# Reading the interface between a minibinder and a PaREP1-like protein

The starting design is a 65-residue minibinder that lays two helices, and the long loop between them, against a PaREP1-like protein from Thermoproteaceae. All structures and binding effects described here are computed predictions, not experimental findings.

Target sequence: MELKKPWIDLDGYINTRSKEALYEAELALDFLRQGLIRNAAGKAFQAWKAVLALLAAKEEERIRGKYPGEKRLKTGKKIAEAYWIIAFMPTTRLREVARLLAESIGMEVYFATEIALSLHEYQYNGPDKELIFSRYRTDEEAARDISLIINLVRKYSQ

Starting design: DLELRIKVAKRELLTVLTGKGVKEPDSDDDDPPPKITPEEVEKLTKILRKTIKAVTIALAIEQAQ

Structure prediction before any mutation:
């Protein structure tokens, strides 16, 4: 099953992203259970990005309100910037998108996004007792947030 | 969609084995996979191959019914 582009089939995109988020979360859980904590953090982050993508697709008008511009694809085709954000959910835009979604869905989405970004950082840097390169002092602290994100992915992929 | 589940697991396995992520042409994200040890590669591939095998069997059973 190919991931449909949201400008081609928005409902198909939502459905595929919902299932993808759940399967990424299951991988995160499998890695967590095997003690592969940093890899689990990475999958949890990707699962949450997929959730934000599907929620943004459901709130397409809100996203278009914030991002009224256009993007040019490598094919030369121009699309609405809102659809580019929905399709690719770039890491640099996650906080902005989460704040927009929170206006409709609630602040838990924004809170979860900040945790997911901390897990993304932890994936690359590992634990850090001084909290300079990671917001987690230990793998165990990160593991608790990984479990939380997995549960939130399940909640919002319904 | 057991087929999608297999695809997701295979994509991750490819990333682990090659050290390269699957990149979308029009995405701004260019995050290389974090470096992982040979021991981590072995553990990750074992988990992923087990998952792919189990879901492939489940798909075959579903299709036979």
């Amino acid at each position: 099953m190919e991931l449909k582009k949201p400008w081609i089939d928005l409902d198909g995109y939502i459905n595929t992203r919902s299932k993808e988020a759940l399967y990424e979360a299951e991988l995160a859980l499998d890695f967590l259970r095997q003690g592969l904590i940093r890899n689990a953090a990475g999958k949890a982050f990707q699962a949450w990005k997929a959730v934000l993508a599907l929620l943004a697709a459901k709130e397409e008008e809100r996203i278009r309100g914030k991002y009224p511009g256009e993007k040019r694809l490598k094919t030369g085709k121009k699309i609405a910037e809102a659809y580019w954000i929905i399709a690719f959910m770039p890491t640099t835009r996650l906080r902005e998108v989460a704040r927009l979604l929170a206006e409709s869905i609630g602040m838990e989405v924004y809170f979860a996004t900040e945790i997911a970004l901390s897990l993304h950082e932890y994936q690359y840097n590992g634990p850090d007792k001084e909290l300079i390169f990671s917001r987690y002092r230990t793998d165990e602290e990160a593991a608790r947030d990984i479990s939380l994100i997995i549960n939130l992915v399940r909640k919002y992929s319904q | 969609d057991l087929e999608l589940r297999i695809k997701v697991a295979k994509r991750e396995l490819l990333t682990v084995l090659t050290g390269k992520g699957v990149k979308e042409p029009d995405s701004d994200d260019d995050d290389p996979p974090p470096k992982i040890t040979p021991e981590e590669v072995e553990k990750l591939t074992k988990i992923l191959r087990k998952t792919i095998k189990a879901v492939t069997i489940a798909l075959a059973i579903e299709q036979a019914q």

The binder's first helix runs across target Y23, with salt bridges on either side. Its acidic loop reaches target K74, W84 and F88, and its second helix rests on a hydrophobic patch around target F31 and L36. Each design below is made from the running best, initially this one, and compared with it.

## The loop and the helix faces

What would you expect from P25Q in the binder's loop?

Prediction: Roughly unchanged binding. The proline's backbone hydrogen bond to target K74 gives way to glutamine packing against the same lysine, and binder D29 loses a hydrogen bond to target T91. The loop seems to tolerate the exchange, and the starting design stays.

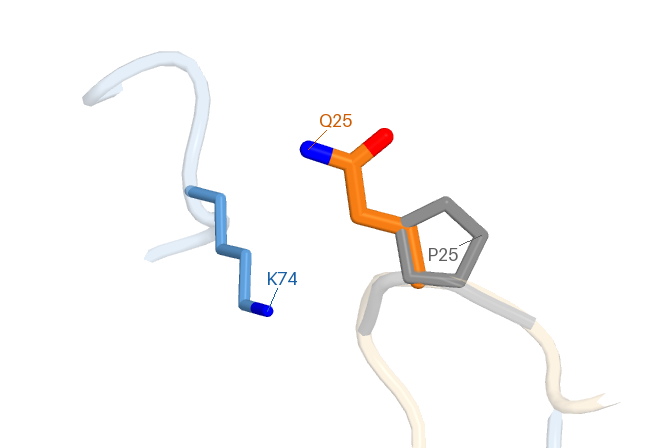
P25Q beside target K74, with the old side chain in gray, the new one in orange and target residues in blue. The close-ups each come from a single predicted structure, whose polar contacts are dashed; the description keeps to bonds found in a majority of the models.

Is V8I, in the first helix, a gain or a loss for binding?

Prediction: Seemingly a wash. Valine touches target Y23 and E24, whereas isoleucine touches target Y23 and E20, and binder L48 slips off target L27. The extra carbon appears only to redistribute contacts, so valine stays.

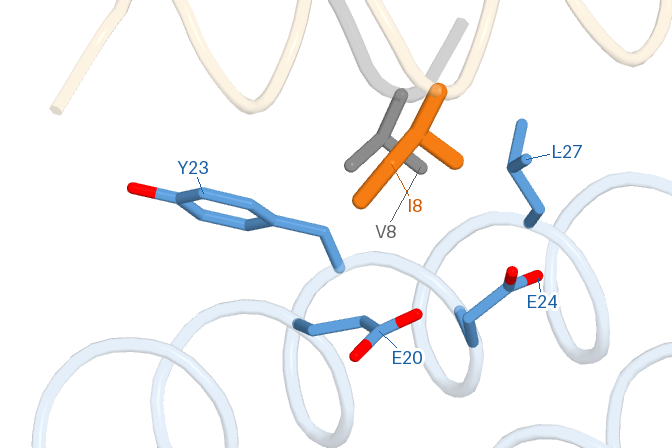
V8I with target E20, Y23, E24 and L27.

Would D31F/L44W, in the loop and second helix, be worth keeping?

Prediction: No, modelled binding declines sharply. Binder L44 ordinarily nestles against target F31, L36 and N39, while binder D31 grazes target T91, H120 and Y124. The mutant cannot be placed reliably on the target, so there are no new contacts to read. Crowding by the aromatic rings is plausible, but either mutation could be responsible, and both are dropped.

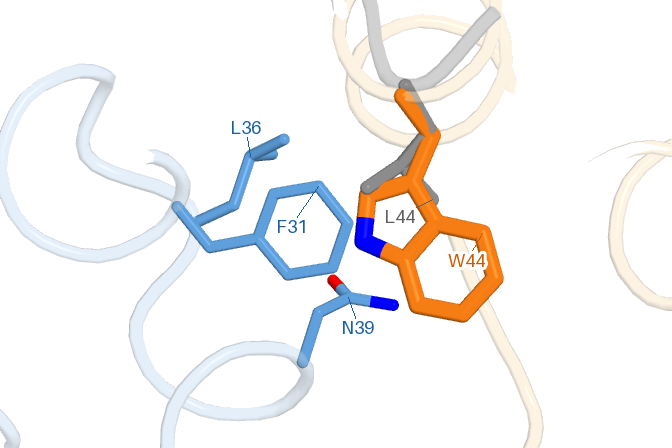
L44W with target F31, L36 and N39.

In which direction does K7Y, in the first helix, shift affinity?

Prediction: Upward; computed affinity rises by a large margin. Lysine hydrogen-bonds to the backbone of target M1, whereas tyrosine lies against target M1 and L3. A broad ring probably suits these hydrophobic side chains better than a charged tip does. Elsewhere, binder L4 reaches target T16 and binder D31 hydrogen-bonds to target H120, although binder D29 loses a hydrogen bond to target T91. This becomes the running best.

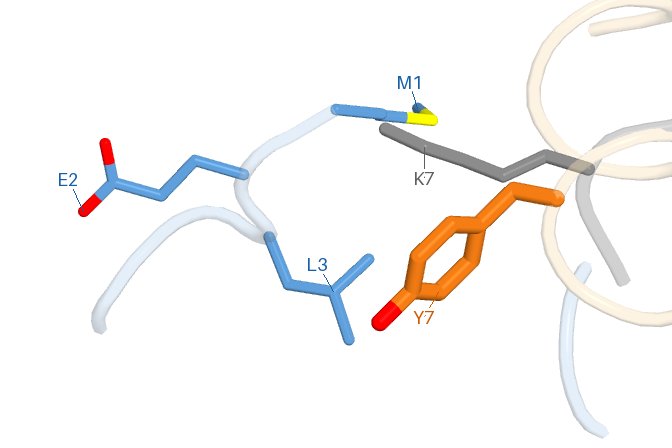
K7Y with target M1, E2 and L3.

Does R5H/T51K, one mutation in each helix, weaken or strengthen the binder's grip?

Prediction: It strengthens the modelled grip. Histidine keeps the arginine's contact with target Y23 but gives up its salt bridge to target E26. At binder position 51, a threonine that hardly reaches target D30 becomes a lysine pairing with both E26 and D30. A long, positive side chain plausibly suits this acidic patch, though neither mutation is tested alone. Both are carried forward.

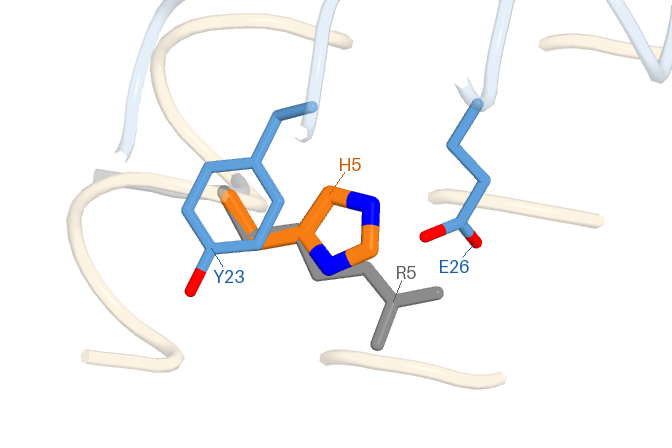
R5H with target Y23 and E26.

What would you expect if K43M were applied to the binder's second helix?

Prediction: Expect much the same binding. Both side chains lean on target L36, suggesting that lysine's carbon stem already supplies what methionine offers. Binder P25 gains packing with target K74, while binder D31 loses a hydrogen bond to target T91. Lysine stays.

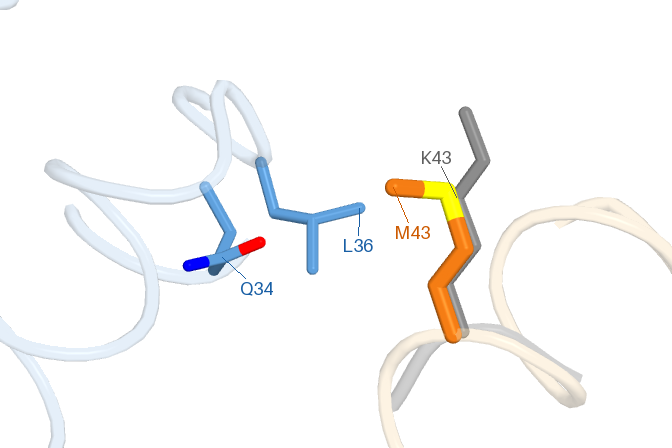
Binder mutation K43M with target Q34 and L36.

## Around the target's N terminus

Would you call Y7R a gain or a loss?

Prediction: A loss in expected binding. Arginine hydrogen-bonds to the backbone of target M1, as the original lysine does, and forfeits the ring's packing against target M1 and L3. Binder L4 also loses touch with M1. This supports the idea that hydrophobic contact matters here, and tyrosine stays.

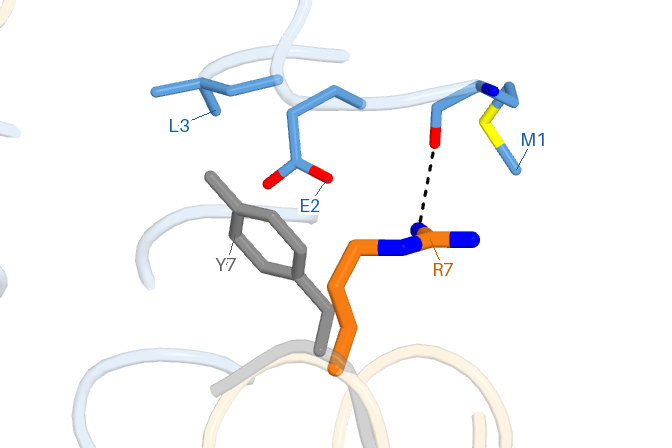
Y7R with target M1, E2 and L3.

If L4F/L48Y were adopted, would it be worth keeping?

Prediction: No, predicted binding falls steeply. Binder L4 fits among target M1, T16, K19 and Y23; phenylalanine keeps M1 and K19 but trades the others for E20. At binder position 48, tyrosine touches target L27 and F31 just as leucine does.

The first helix seems to be displaced: binder Y7 leaves target M1 and L3, binder D1 loses its backbone hydrogen bond to target Y23, and binder E12 approaches the like charge of target E24. The blame cannot be assigned to one mutation, and both leucines stay.

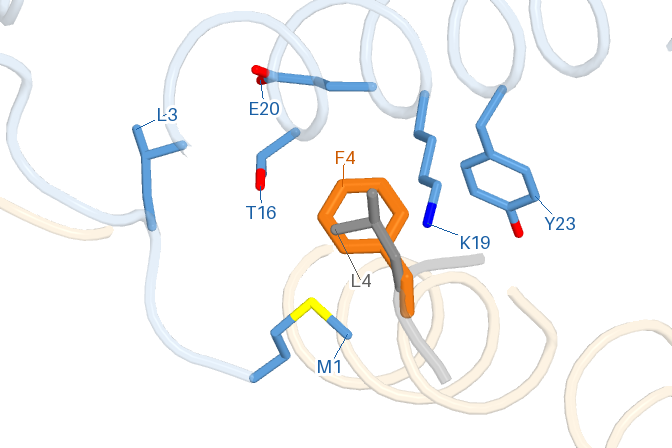
L4F with target M1, L3, T16, K19, E20 and Y23.

Which way does Y7D move affinity for the target?

Prediction: Downward; modelled affinity drops. Aspartate also replaces the ring's packing with a hydrogen bond to the backbone of target M1. Salt bridges from binder R11 to target E24 and from binder E24 to target K5 disappear, as does binder D31's hydrogen bond to target T91. Since either charge fares worse than tyrosine, lost packing is the likelier common cause. The running best stands.

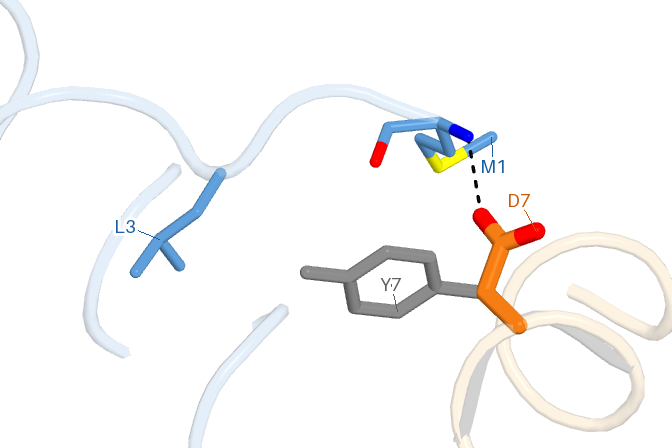
Y7D with target M1 and L3.

## Along the connecting loop

Does D26Q/P33M tighten or loosen the binder's hold?

Prediction: It loosens the computed hold. Glutamine preserves the aspartate's packing against target L73, K74 and F88, along with the hydrogen bonds to target K74 and W84. Methionine, like proline, only brushes target Y124. The contacts do not explain the decline, and neither mutation is kept.

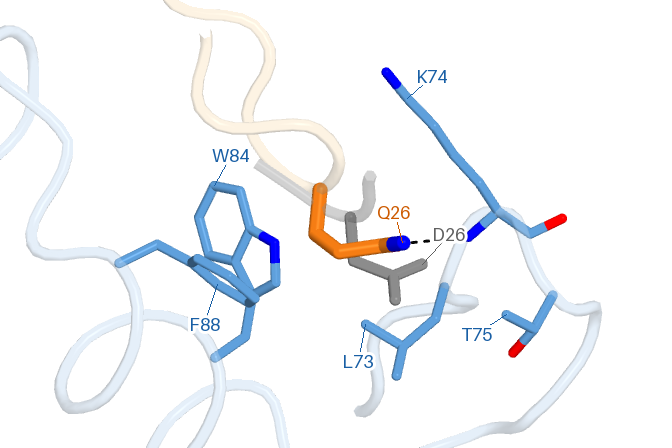
D26Q with target L73, K74, T75, W84 and F88.

What would you expect of I36N?

Prediction: Expect stronger binding. Isoleucine has no lasting partner on the target, whereas asparagine's amide hydrogen-bonds to target N39. Binder D31 also gains a salt bridge to target K49 and contact with target H120, and binder E40 settles against target L36. A small polar side chain may help seat this stretch of loop. The mutation joins the running best.

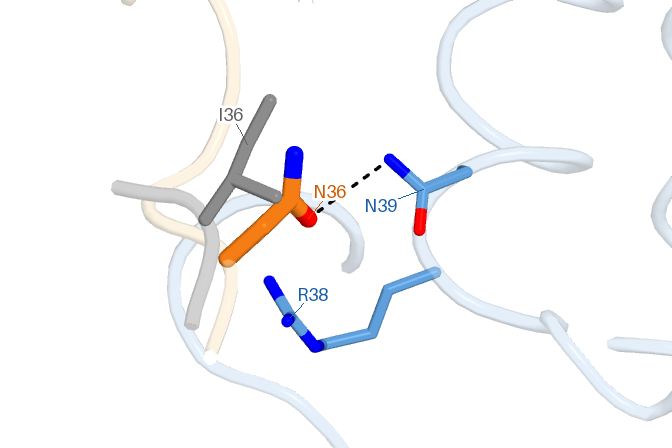
I36N with target R38 and N39.

Is D28E a gain or a loss, in your view?

Prediction: Seemingly neither. The longer glutamate keeps the contact with target W84 and adds a salt bridge to target K71. That ion pair may only repay the cost of shedding water and restraining flexible side chains. Aspartate stays.

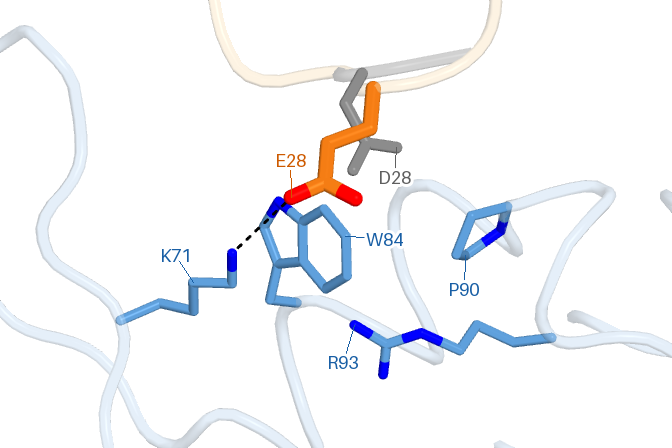
D28E with target K71, W84, P90 and R93.

Would D26N/D29S be worth adopting?

Prediction: Not especially; predicted binding barely changes. Asparagine retains the hydrogen bonds of binder D26 and its packing against target L73 and F88, though not K74. Serine keeps the hydrogen bond to the backbone of target T91 but loses the salt bridge to target K49 and contact with target P90. Binder E24 and S27 also part from target K5 and F88, respectively. These two loop charges appear dispensable, but the running best is unchanged.

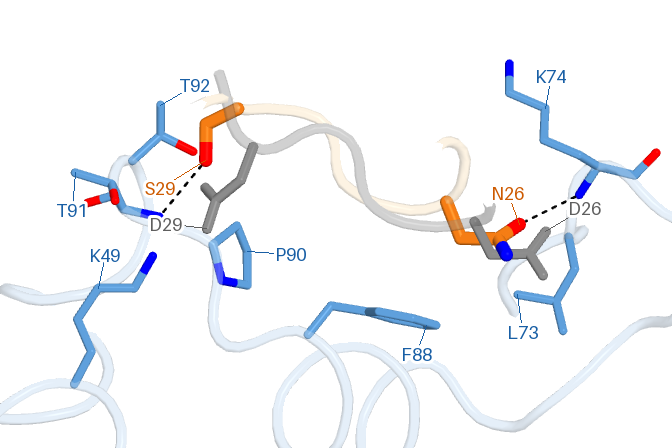
D26N/D29S with target residues including K49, L73, K74, F88, P90 and T91.

## The first helix and the loop's polar contacts

In which direction does H5M/D28N shift affinity?

Prediction: Neither; expected affinity is about the same. Methionine takes over histidine's contact with target Y23, and asparagine takes over aspartate's with target W84. Both sites seem to accept varied chemistry while that packing persists. Neither mutation is carried forward.

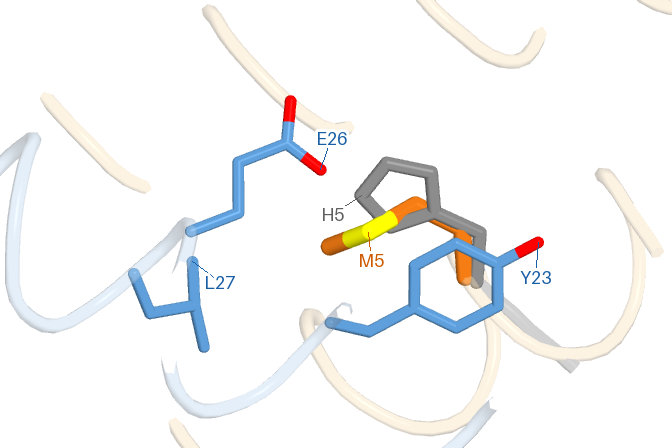
H5M with target Y23, E26 and L27.

Does H5K weaken or strengthen the grip?

Prediction: Neither, the modelled grip is essentially unchanged. Lysine still rests on target Y23 and adds a salt bridge to target E26. Binder K51 already pairs with that glutamate, which may leave little for another positive charge to contribute. Histidine stays.

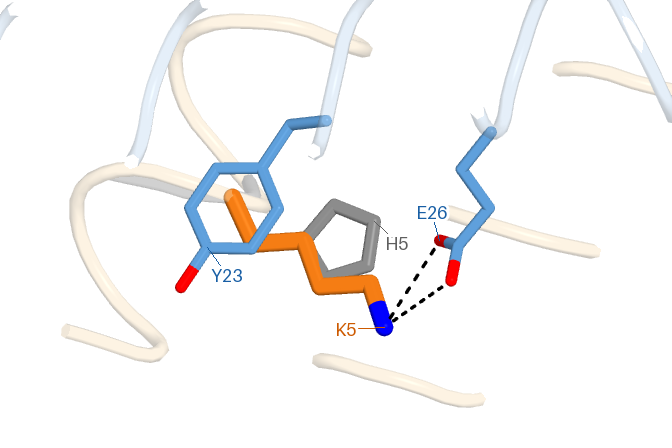
H5K with target Y23 and E26.

What would you expect from R11Q/E12L in the first helix?

Prediction: Expect weaker binding. Binder R11 forms salt bridges with target E20 and E24, while glutamine finds no stable partner. Leucine keeps binder E12's packing against target F31 and K43 but loses the salt bridge to that lysine and contact with target L27.

Nearby, binder L4 moves from target T16 and Y23 to E20, binder D1 loses its hydrogen bond to Y23, and binder K51 gains contact with that ring. Matched charges probably help position the helix, though this pair cannot show which matters more. Both mutations are dropped.

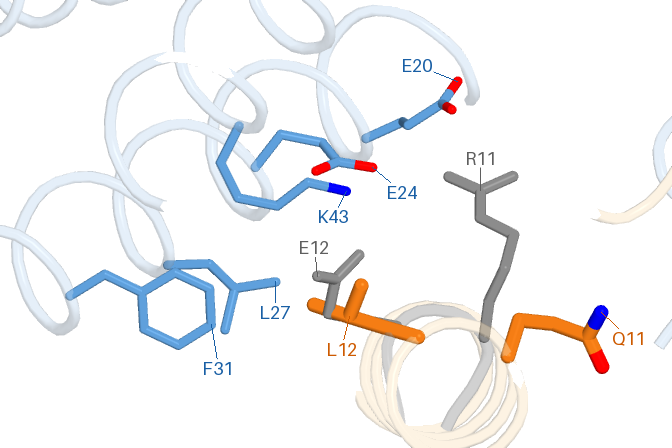
R11Q/E12L with target E20, E24, L27, F31 and K43.

Is P34V/N36D, in the loop, a gain or a loss for binding?

Prediction: Seemingly a wash. Valine gives up proline's contact with target Q123 and only skims target R38 and Y124. Aspartate keeps the hydrogen bond to target N39 and adds a salt bridge to R38. Meanwhile, binder S27 and D29 lose packing with target F88 and P90, and binder D31 loses its salt bridge to target K49. Gains and losses may cancel, and the running best stands.

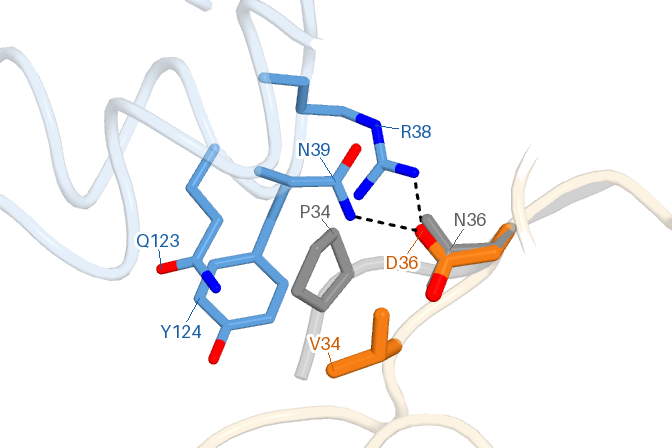
P34V/N36D with target R38, N39, Q123 and Y124.

## The whole interface

The best design overall carries R5H/K7Y/I36N/T51K. Its interface is modelled with confidence, and it is predicted to bind far better than the start.

Final design: DLELHIYVAKRELLTVLTGKGVKEPDSDDDDPPPKNTPEEVEKLTKILRKKIKAVTIALAIEQAQ

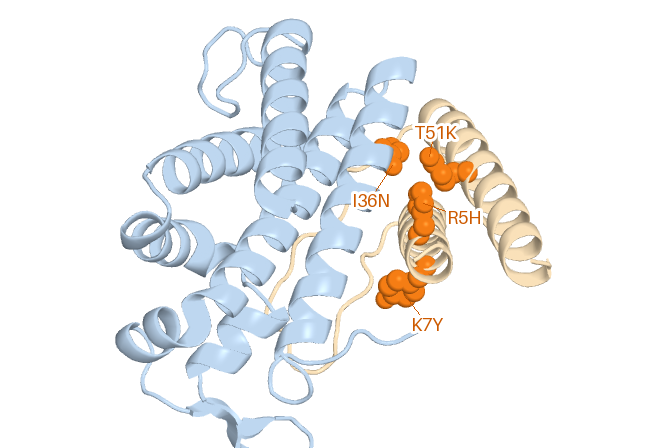
The final complex, with the target in pale blue, the binder in pale orange and side chains that differ from the start as orange spheres.

What, then, does this target want from a binder? On the first helix, the predictions most clearly favor tyrosine at position 7, against the target's hydrophobic N terminus. They also favor keeping binder L4 beside target K19 and Y23, and the binder pair R11 and E12 opposite target E20, E24 and K43.

On the second helix, the preferred design keeps leucines at positions 44 and 48 around target F31. It also presents lysine at 51 to target E26 and D30, a benefit seen only together with R5H. In the loop, the predictions favor a small polar residue at 36 that can hydrogen-bond to target N39. Binder positions 5, 8, 25, 28 and 43 allow some variation, and an extra salt bridge from 5 or 28 brings no clear gain.

The predictions argue against lysine, arginine or aspartate at binder position 7, against removing the charges at 11 and 12 together, and against the unexplained D26Q/P33M. Above all, they disfavor the paired aromatic replacements at 4 and 48 or at 31 and 44, both of which put a ring where a leucine already fits.